User: The target is 2-C-methyl-D-erythritol 2,4-cyclodiphosphate synthase.

Target sequence: MRIGLGYDVHKLVENRKLILGGVTIPYEKGLLGHSDADVLLHAIKDALLGAAALGDIGKHFPDTDEKYRGVDSLKLLEEVAKMLLQKGYVVNNIDTTIIAQRPKVASYIEGMRENIAGALDISIHQVNVKATTTEGLGFEGQGEGIAAQAIVSIVIK

Starting binder: GARAEFLRAMAELRPLAKSEQDVRIYKEWGANFAKIVKNGTPDEDSSIRDMIENVRYAIELLQ

Predicted starting complex, target first:
């Protein structure tokens, strides 16, 4: 069994869609980035790559590559799953935390779990998503950005 | 209960809309509520309470 950890942060800005776990959440701000800025999926991809000792998301999907401009992070998550399978690994389980003060996201979590499980071809029972605030403290608590953490386990196929 | 409370909060919020974006967001929040109620999951109450918080915060910002 191998374990990977991922962490990502994106700034909340006007005139962007808020996309978390492949779910578009209606809100006045969204996350800034070269791609769809899906901070949860970025953390999961980094965790998976880390578990397989394949580096990080920037190595495989560089911001300078026009091919990835605006690309759907769920599609990239599917690509990471193929890379793991080619190396002889399958995903065992995933646990995540979305760190955000606003908006509240509990009503969207089931959809995020479905999207992640679908992209990785695993059961929804292998994917957990939870959310927390920072009690108004720091950039998350002040509504400046959203962070996400992911821990994954992978096993030999 | 939580269903009735959400509907009352939305009725208060809708006339405060200041933009087409606000109208679209509030409509989508209503649609998400309807989906949650239709599905009837065990965590329905906590999901609706979160939605009420989002609505109440929007009202607070618009005064």
């Amino acid at each position: 069994m191998r374990i990977g950890l991922g962490y990502d942060v994106h700034k909340l800005v006007e005139n962007r869609k808020l996309i978390l776990g492949g779910v578009t959440i209606p809100y006045e701000k969204g996350l800034l980035g070269h791609s769809d800025a899906d901070v949860l999926l970025h953390a999961i991809k980094d965790a998976l790559l880390g578990a397989a000792a394949l580096g990080d998301i920037g190595k495989h999907f560089p911001d300078t590559d026009e091919k990835y401009r605006g690309v759907d992070s769920l599609k990239l998550l599917e690509e990471v799953a193929k890379m793991l399978l080619q190396k002889g690994y399958v995903v065992n389980n995933i646990d995540t935390t979305i760190i955000a003060q606003r908006p509240k996201v509990a009503s969207y979590i089931e959809g995020m779990r479905e999207n992640i499980a679908g992209a990785l071809d695993i059961s929804i029972h292998q994917v957990n998503v939870k959310a927390t605030t920072t009690e108004g403290l720091g950039f998350e608590g002040q509504g400046e950005g959203i962070a996400a953490q992911a821990i994954v386990s992978i096993v030999i196929k | 209960g939580a269903r009735a409370e959400f509907l009352r909060a939305m009725a208060e919020l809708r006339p405060l809309a200041k933009s087409e974006q606000d109208v679209r967001i509030y409509k989508e929040w209503g649609a998400n509520f309807a989906k949650i109620v239709k599905n009837g999951t065990p965590d329905e109450d906590s999901s609706i309470r979160d939605m009420i918080e989002n609505v109440r915060y929007a009202i607070e910002l618009l005064q």

Expert: All structures and binding outcomes here are computed rather than measured.

User: In brief, what's the predicted effect of the binder mutation D50N?

Expert: Negative. In helix 3, D50 rests against target K104 and A106 and hydrogen-bonds to the A106 backbone. This candidate has no reliable pose, but asparagine is similar in size, suggesting that the lost charge matters.

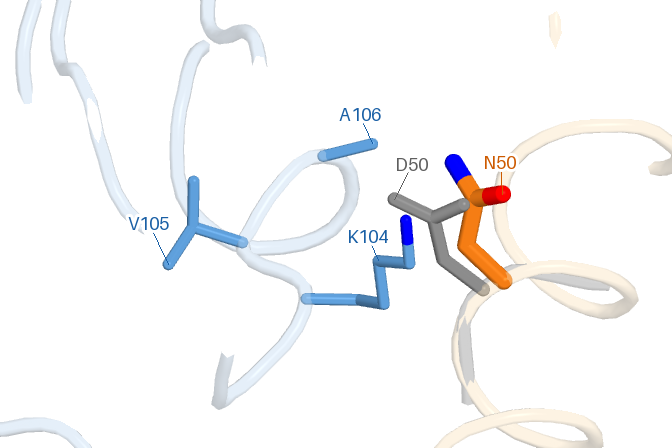
D50N overlaid on the earlier pose, with the old side chain gray, the new orange, and target K104, V105 and A106 blue. Each close-up shows one of several predicted models, with close polar atoms joined by dashes; the description keeps to bonds found in a majority of the models.

User: Is S47R predicted to strengthen or weaken binding?

Expert: Predicted to weaken it. The small S47 in helix 3 touches target S107. With arginine the binder's placement is uncertain; a long, charged side chain may fit poorly here.

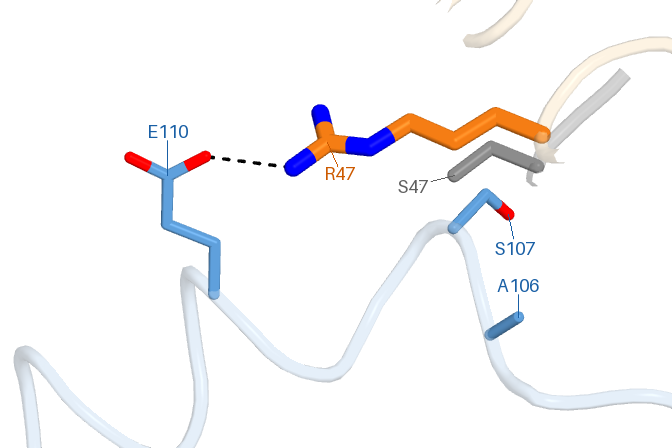
S47R with target A106, S107 and E110.

User: What's the binding verdict on D50F?

Expert: Unfavorable: much weaker predicted binding. No dependable pose emerges. Phenylalanine adds bulk and removes both charge and side-chain hydrogen bonding beside target K104 and A106, which may explain why it costs more than asparagine.

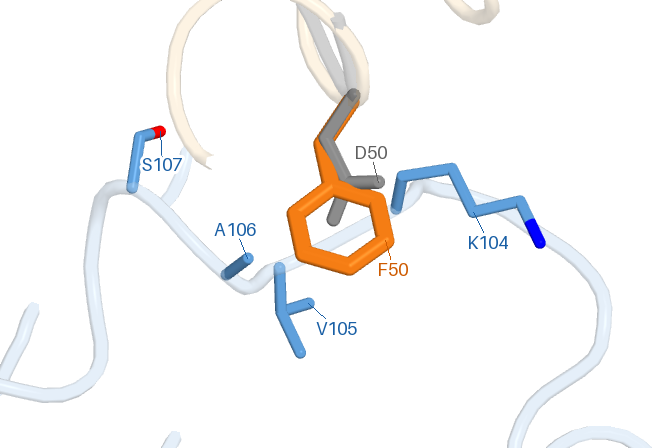
D50F overlaid on the earlier pose, with target K104, A106 and S107.

User: What's your best estimate of whether E28I strengthens, weakens or preserves binding?

Expert: Weakens it greatly, by this estimate. Binder E28, in helix 2, lies against target P26. Isoleucine might seem a natural partner for proline, but this candidate cannot be placed reliably, so the cause is unclear.

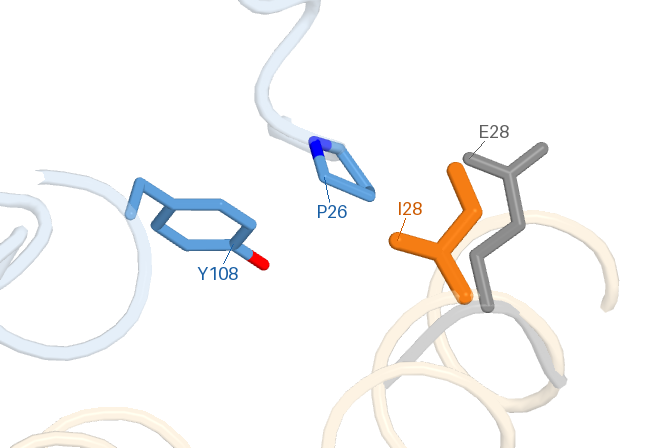
E28I overlaid on the earlier pose, with target P26 and Y108.

User: True or false: E28I with N54Q would outperform the current lead.

Expert: False, it is predicted to fall far short. N54, in helix 3, contacts target P103 and K104 and hydrogen-bonds to the K104 backbone. The new pose is unresolved, and since E28I alone is already very costly, the share due to N54Q is unknown.

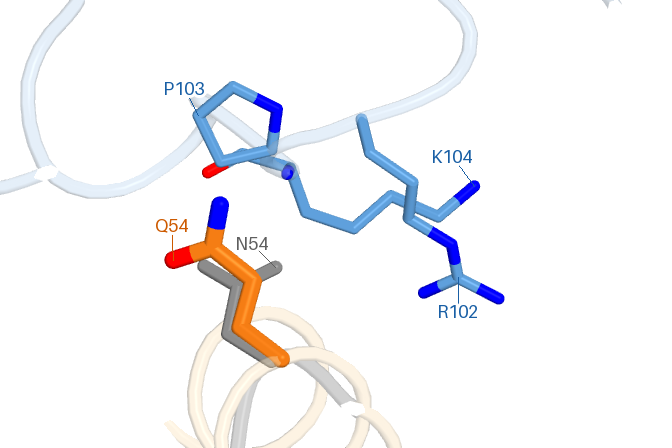
N54Q overlaid on the earlier pose, with target R102, P103 and K104.

User: What's the predicted effect of W29F with A58I?

Expert: Positive. This candidate becomes the current lead. In helix 2, F29 keeps tryptophan's packing against target P26 but loses its hydrogen bond to that backbone. In helix 3, I58 grazes target E28, where alanine has no steady contact.

Binder Y57 and L61 gain packing against target Y27 and E28, respectively, and binder N32 switches its hydrogen bond from target S107 to Y108. Binder I25 and I36 lose contact with target P26 and S107. Neither mutation can take sole credit.

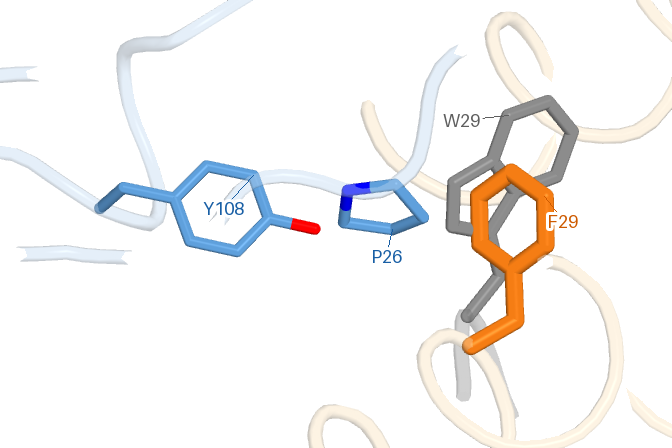
W29F with target P26 and Y108.

User: Is N54Q alone predicted to strengthen or weaken the current lead's binding?

Expert: Predicted to weaken it sharply, with no trustworthy pose. Glutamine keeps the amide but is one carbon longer, so the hydrogen bond to the target's K104 backbone probably depends on asparagine's exact reach.

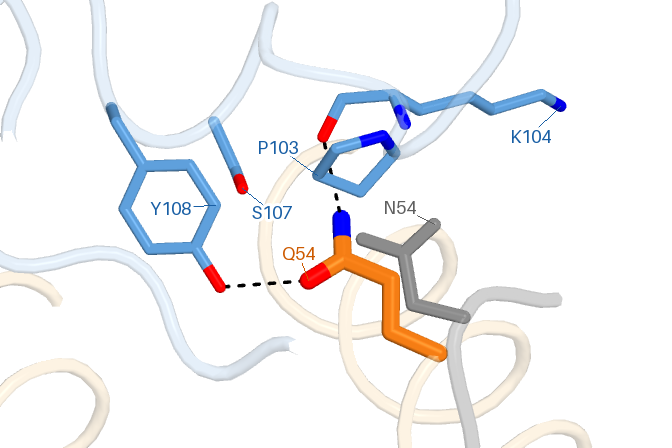
N54Q with target P103, K104, S107 and Y108.

User: What's the verdict on I25Y with N54Y?

Expert: Unfavorable: far weaker computed binding. I25, in helix 2, leans on target Y27, while N54 holds the target's K104 backbone. Tyrosine could crowd either site, but the pose is uncertain and the effects cannot be separated.

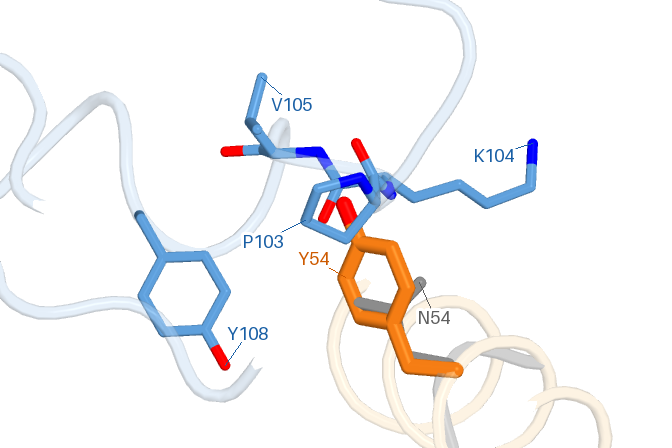
N54Y overlaid on the earlier pose, with target P103, K104 and Y108.

User: Would you estimate that Y57L strengthens, weakens or preserves binding?

Expert: Weakens it greatly, by this estimate. Leucine in helix 3 still meets target Y27 and R102, and binder I58 gains contact with Y27, so the contacts don't explain the drop. Tyrosine's flat ring or hydroxyl may supply something leucine cannot.

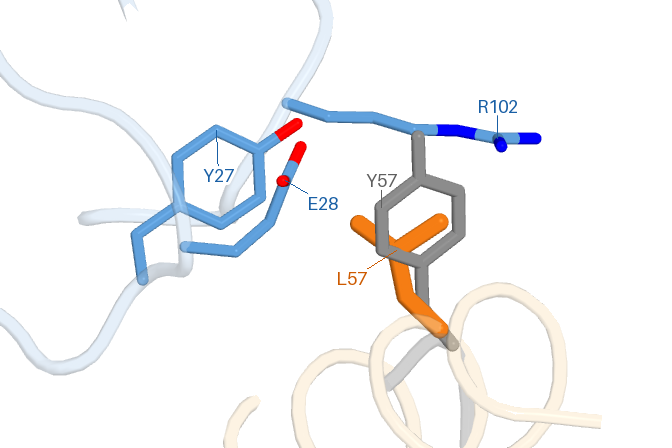
Y57L with target Y27, E28 and R102.

User: True or false: S47L would outperform the current lead.

Expert: True, by a wide predicted margin, and it is carried forward. Serine touches only target S107, whereas leucine also covers A106. Binder I25 and I36 regain target P26 and S107, and binder N32's hydrogen bond returns from target Y108 to S107, although binder E53 loses its salt bridge to target K104. Given arginine's result, nonpolar packing seems to matter more than size alone.

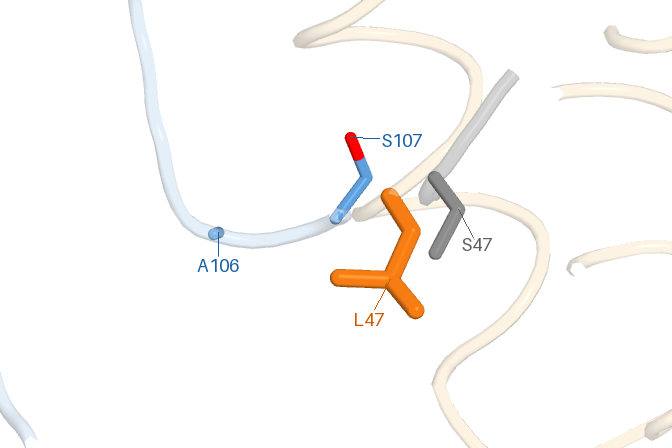
S47L with target A106 and S107.

User: What's the modelled effect of N39R?

Expert: Neutral. In helix 2, N39 hydrogen-bonds to target E110. Arginine rests against that glutamate without forming a salt bridge, apparently an even trade. The current lead keeps N39.

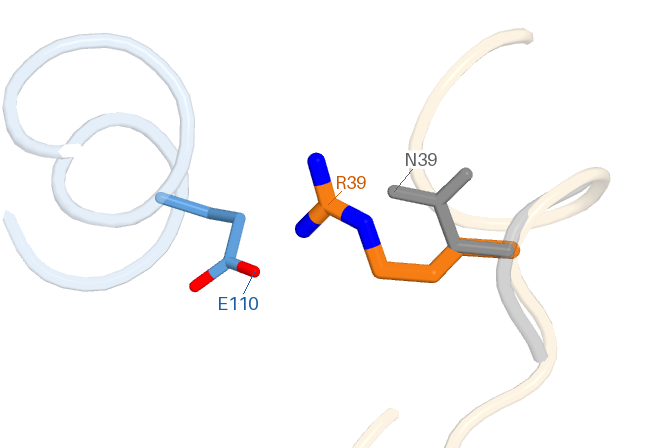
N39R with target E110.

User: Is M51E predicted to strengthen or weaken binding?

Expert: Predicted to strengthen it, so it joins the current lead. In helix 3, methionine touches target S107, while glutamate packs against target Y108 and hydrogen-bonds to it. Binder N32 also bonds to Y108, and binder E53 recovers its salt bridge with target K104. A hydrogen-bond acceptor seems well suited beside this tyrosine.

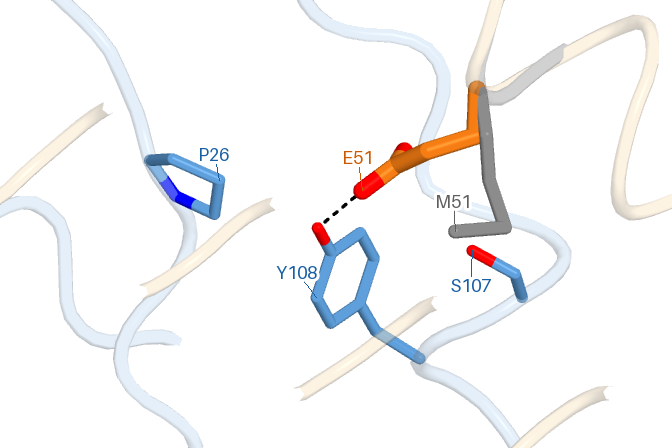
M51E with target P26, S107 and Y108.

User: What's the binding verdict on E53N with I58E?

Expert: Unfavorable: much weaker predicted binding. In helix 3, N53 gives up the packing and salt bridge with target K104 and only brushes R102. Binder E58 loses isoleucine's light touch on target Y27 and E28. Either change could be responsible.

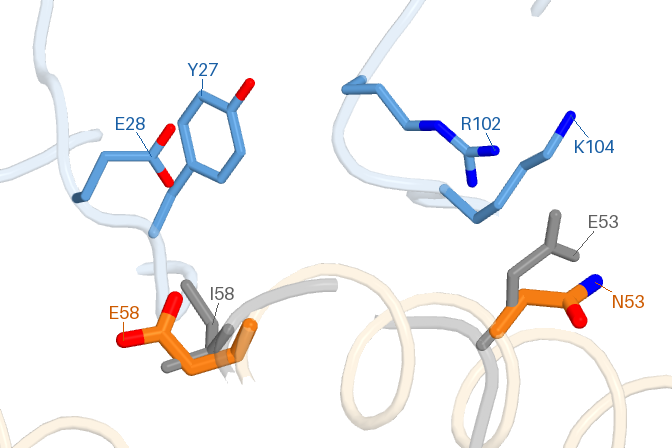
E53N and I58E with target Y27, E28, R102 and K104.

User: By your estimate, does I58K strengthen, weaken or preserve binding?

Expert: Weakens it severely, by this estimate. Lysine skims target E28 but no longer Y27, and binder Y57 loses its hydrogen bond and packing with target E28. Isoleucine may therefore help by positioning its neighbor.

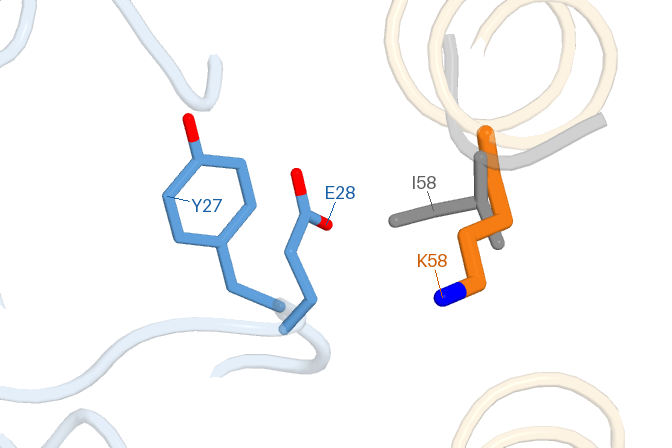
I58K with target Y27 and E28.

User: True or false: F29I with N32V would beat the current lead.

Expert: False, it is expected to underperform. In helix 2, I29 and V32 still touch target P26 and Y108, respectively, but valine cannot make asparagine's hydrogen bonds to S107 and Y108. Binder I36 and L47 also lose target S107, and binder D22 nears the like-charged target E28. The lost bonds plausibly contribute, though neither mutation is isolated.

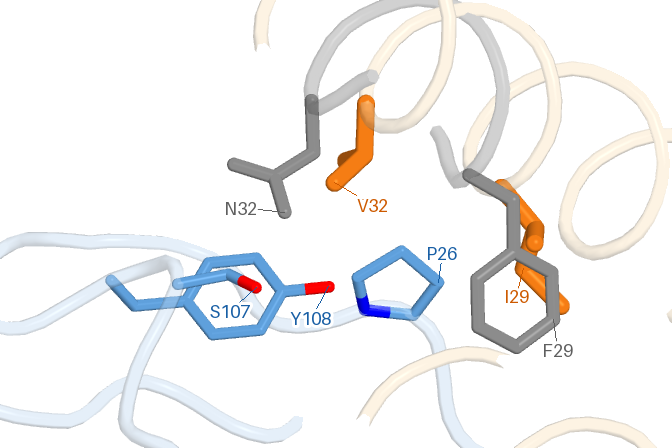
F29I and N32V with target P26, S107 and Y108.

User: Briefly, what's the predicted effect of E51Y?

Expert: Strongly negative. Tyrosine lies against target S107 and Y108 but lacks glutamate's hydrogen bond. Binder N32 and I36 lose their links to S107, and binder I25 leaves target P26, suggesting that the ring disturbs the surrounding fit.

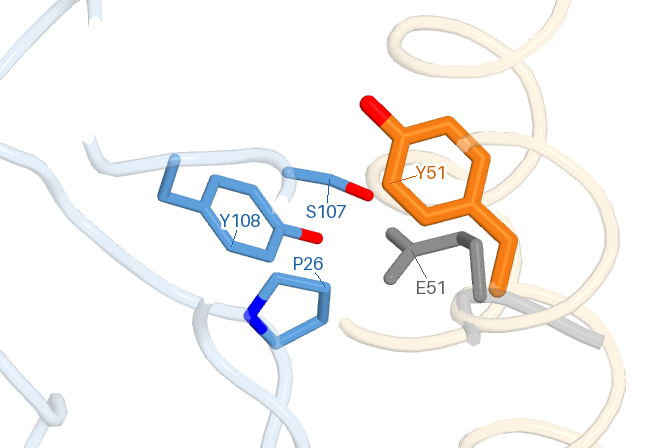
E51Y with target P26, S107 and Y108.

User: Is N32Y with E51S predicted to strengthen or weaken binding?

Expert: Predicted to weaken it greatly. Binder Y32 reaches target V23 and Y108, while S51 makes no lasting contact. Both positions lose their hydrogen bonds, and binder Y57 lets go of target E28. The new packing apparently cannot offset these combined losses.

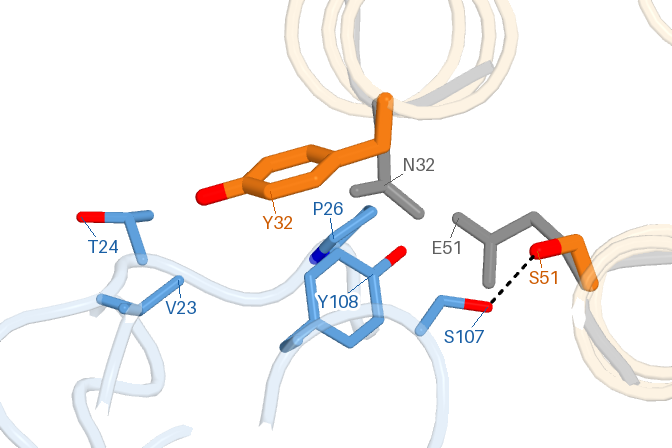
N32Y and E51S with target V23, S107 and Y108.

User: What's the verdict on Q21K?

Expert: Indifferent: no real change in predicted binding. Q21, in helix 2, lightly touches target N15 and E28. Lysine forms a salt bridge with target E14 and a hydrogen bond to the target's E28 backbone, but binder Y57 loses its packing there. These changes may cancel, and Q21 stays.

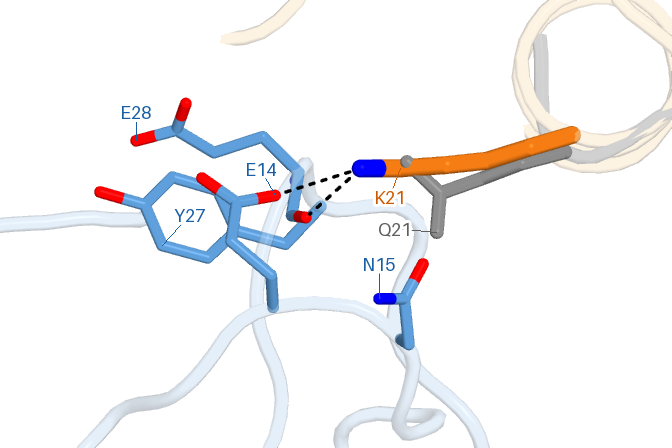
Q21K with target E14, N15, Y27 and E28.

User: Which candidate ranks best overall?

Expert: The one carrying W29F, S47L, M51E and A58I, which is predicted to bind far better than the starting binder.

Its sequence: GARAEFLRAMAELRPLAKSEQDVRIYKEFGANFAKIVKNGTPDEDSLIRDEIENVRYIIELLQ

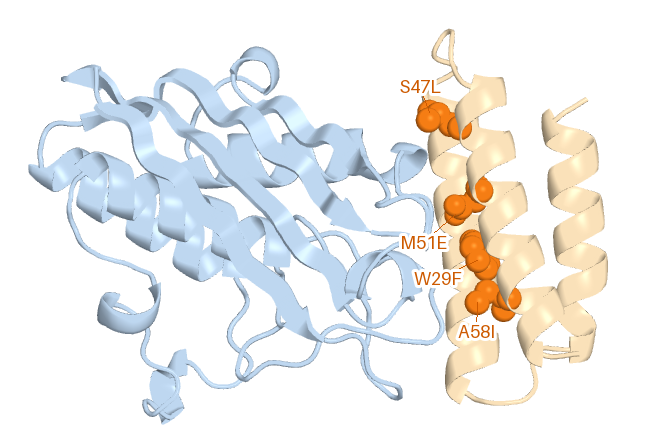
The final complex, with the target pale blue, the binder pale orange and side chains that differ from the start as orange spheres.

User: What does this target want from a binder?

Expert: Against the target helix bearing A106, S107 and Y108, the predictions favor a nonpolar leucine at binder position 47 alongside hydrogen bonding from N32 and E51. Along the target's R102 to K104 loop, they favor acidic D50, the short amide of N54 and probably the salt bridge from E53. At the target's P26 to E28 loop, they favor binder E28, aromatic Y57 and nonpolar I58, with F29 supported only by paired mutations.

They disfavor aromatic rings at binder positions 50 and 51, a neutral amide at 50, a longer one at 54, positive charge at 47 or 58, isoleucine at 28 and leucine at 57. Adding positive charge at 21 or 39 brings no predicted gain, even beside a target glutamate.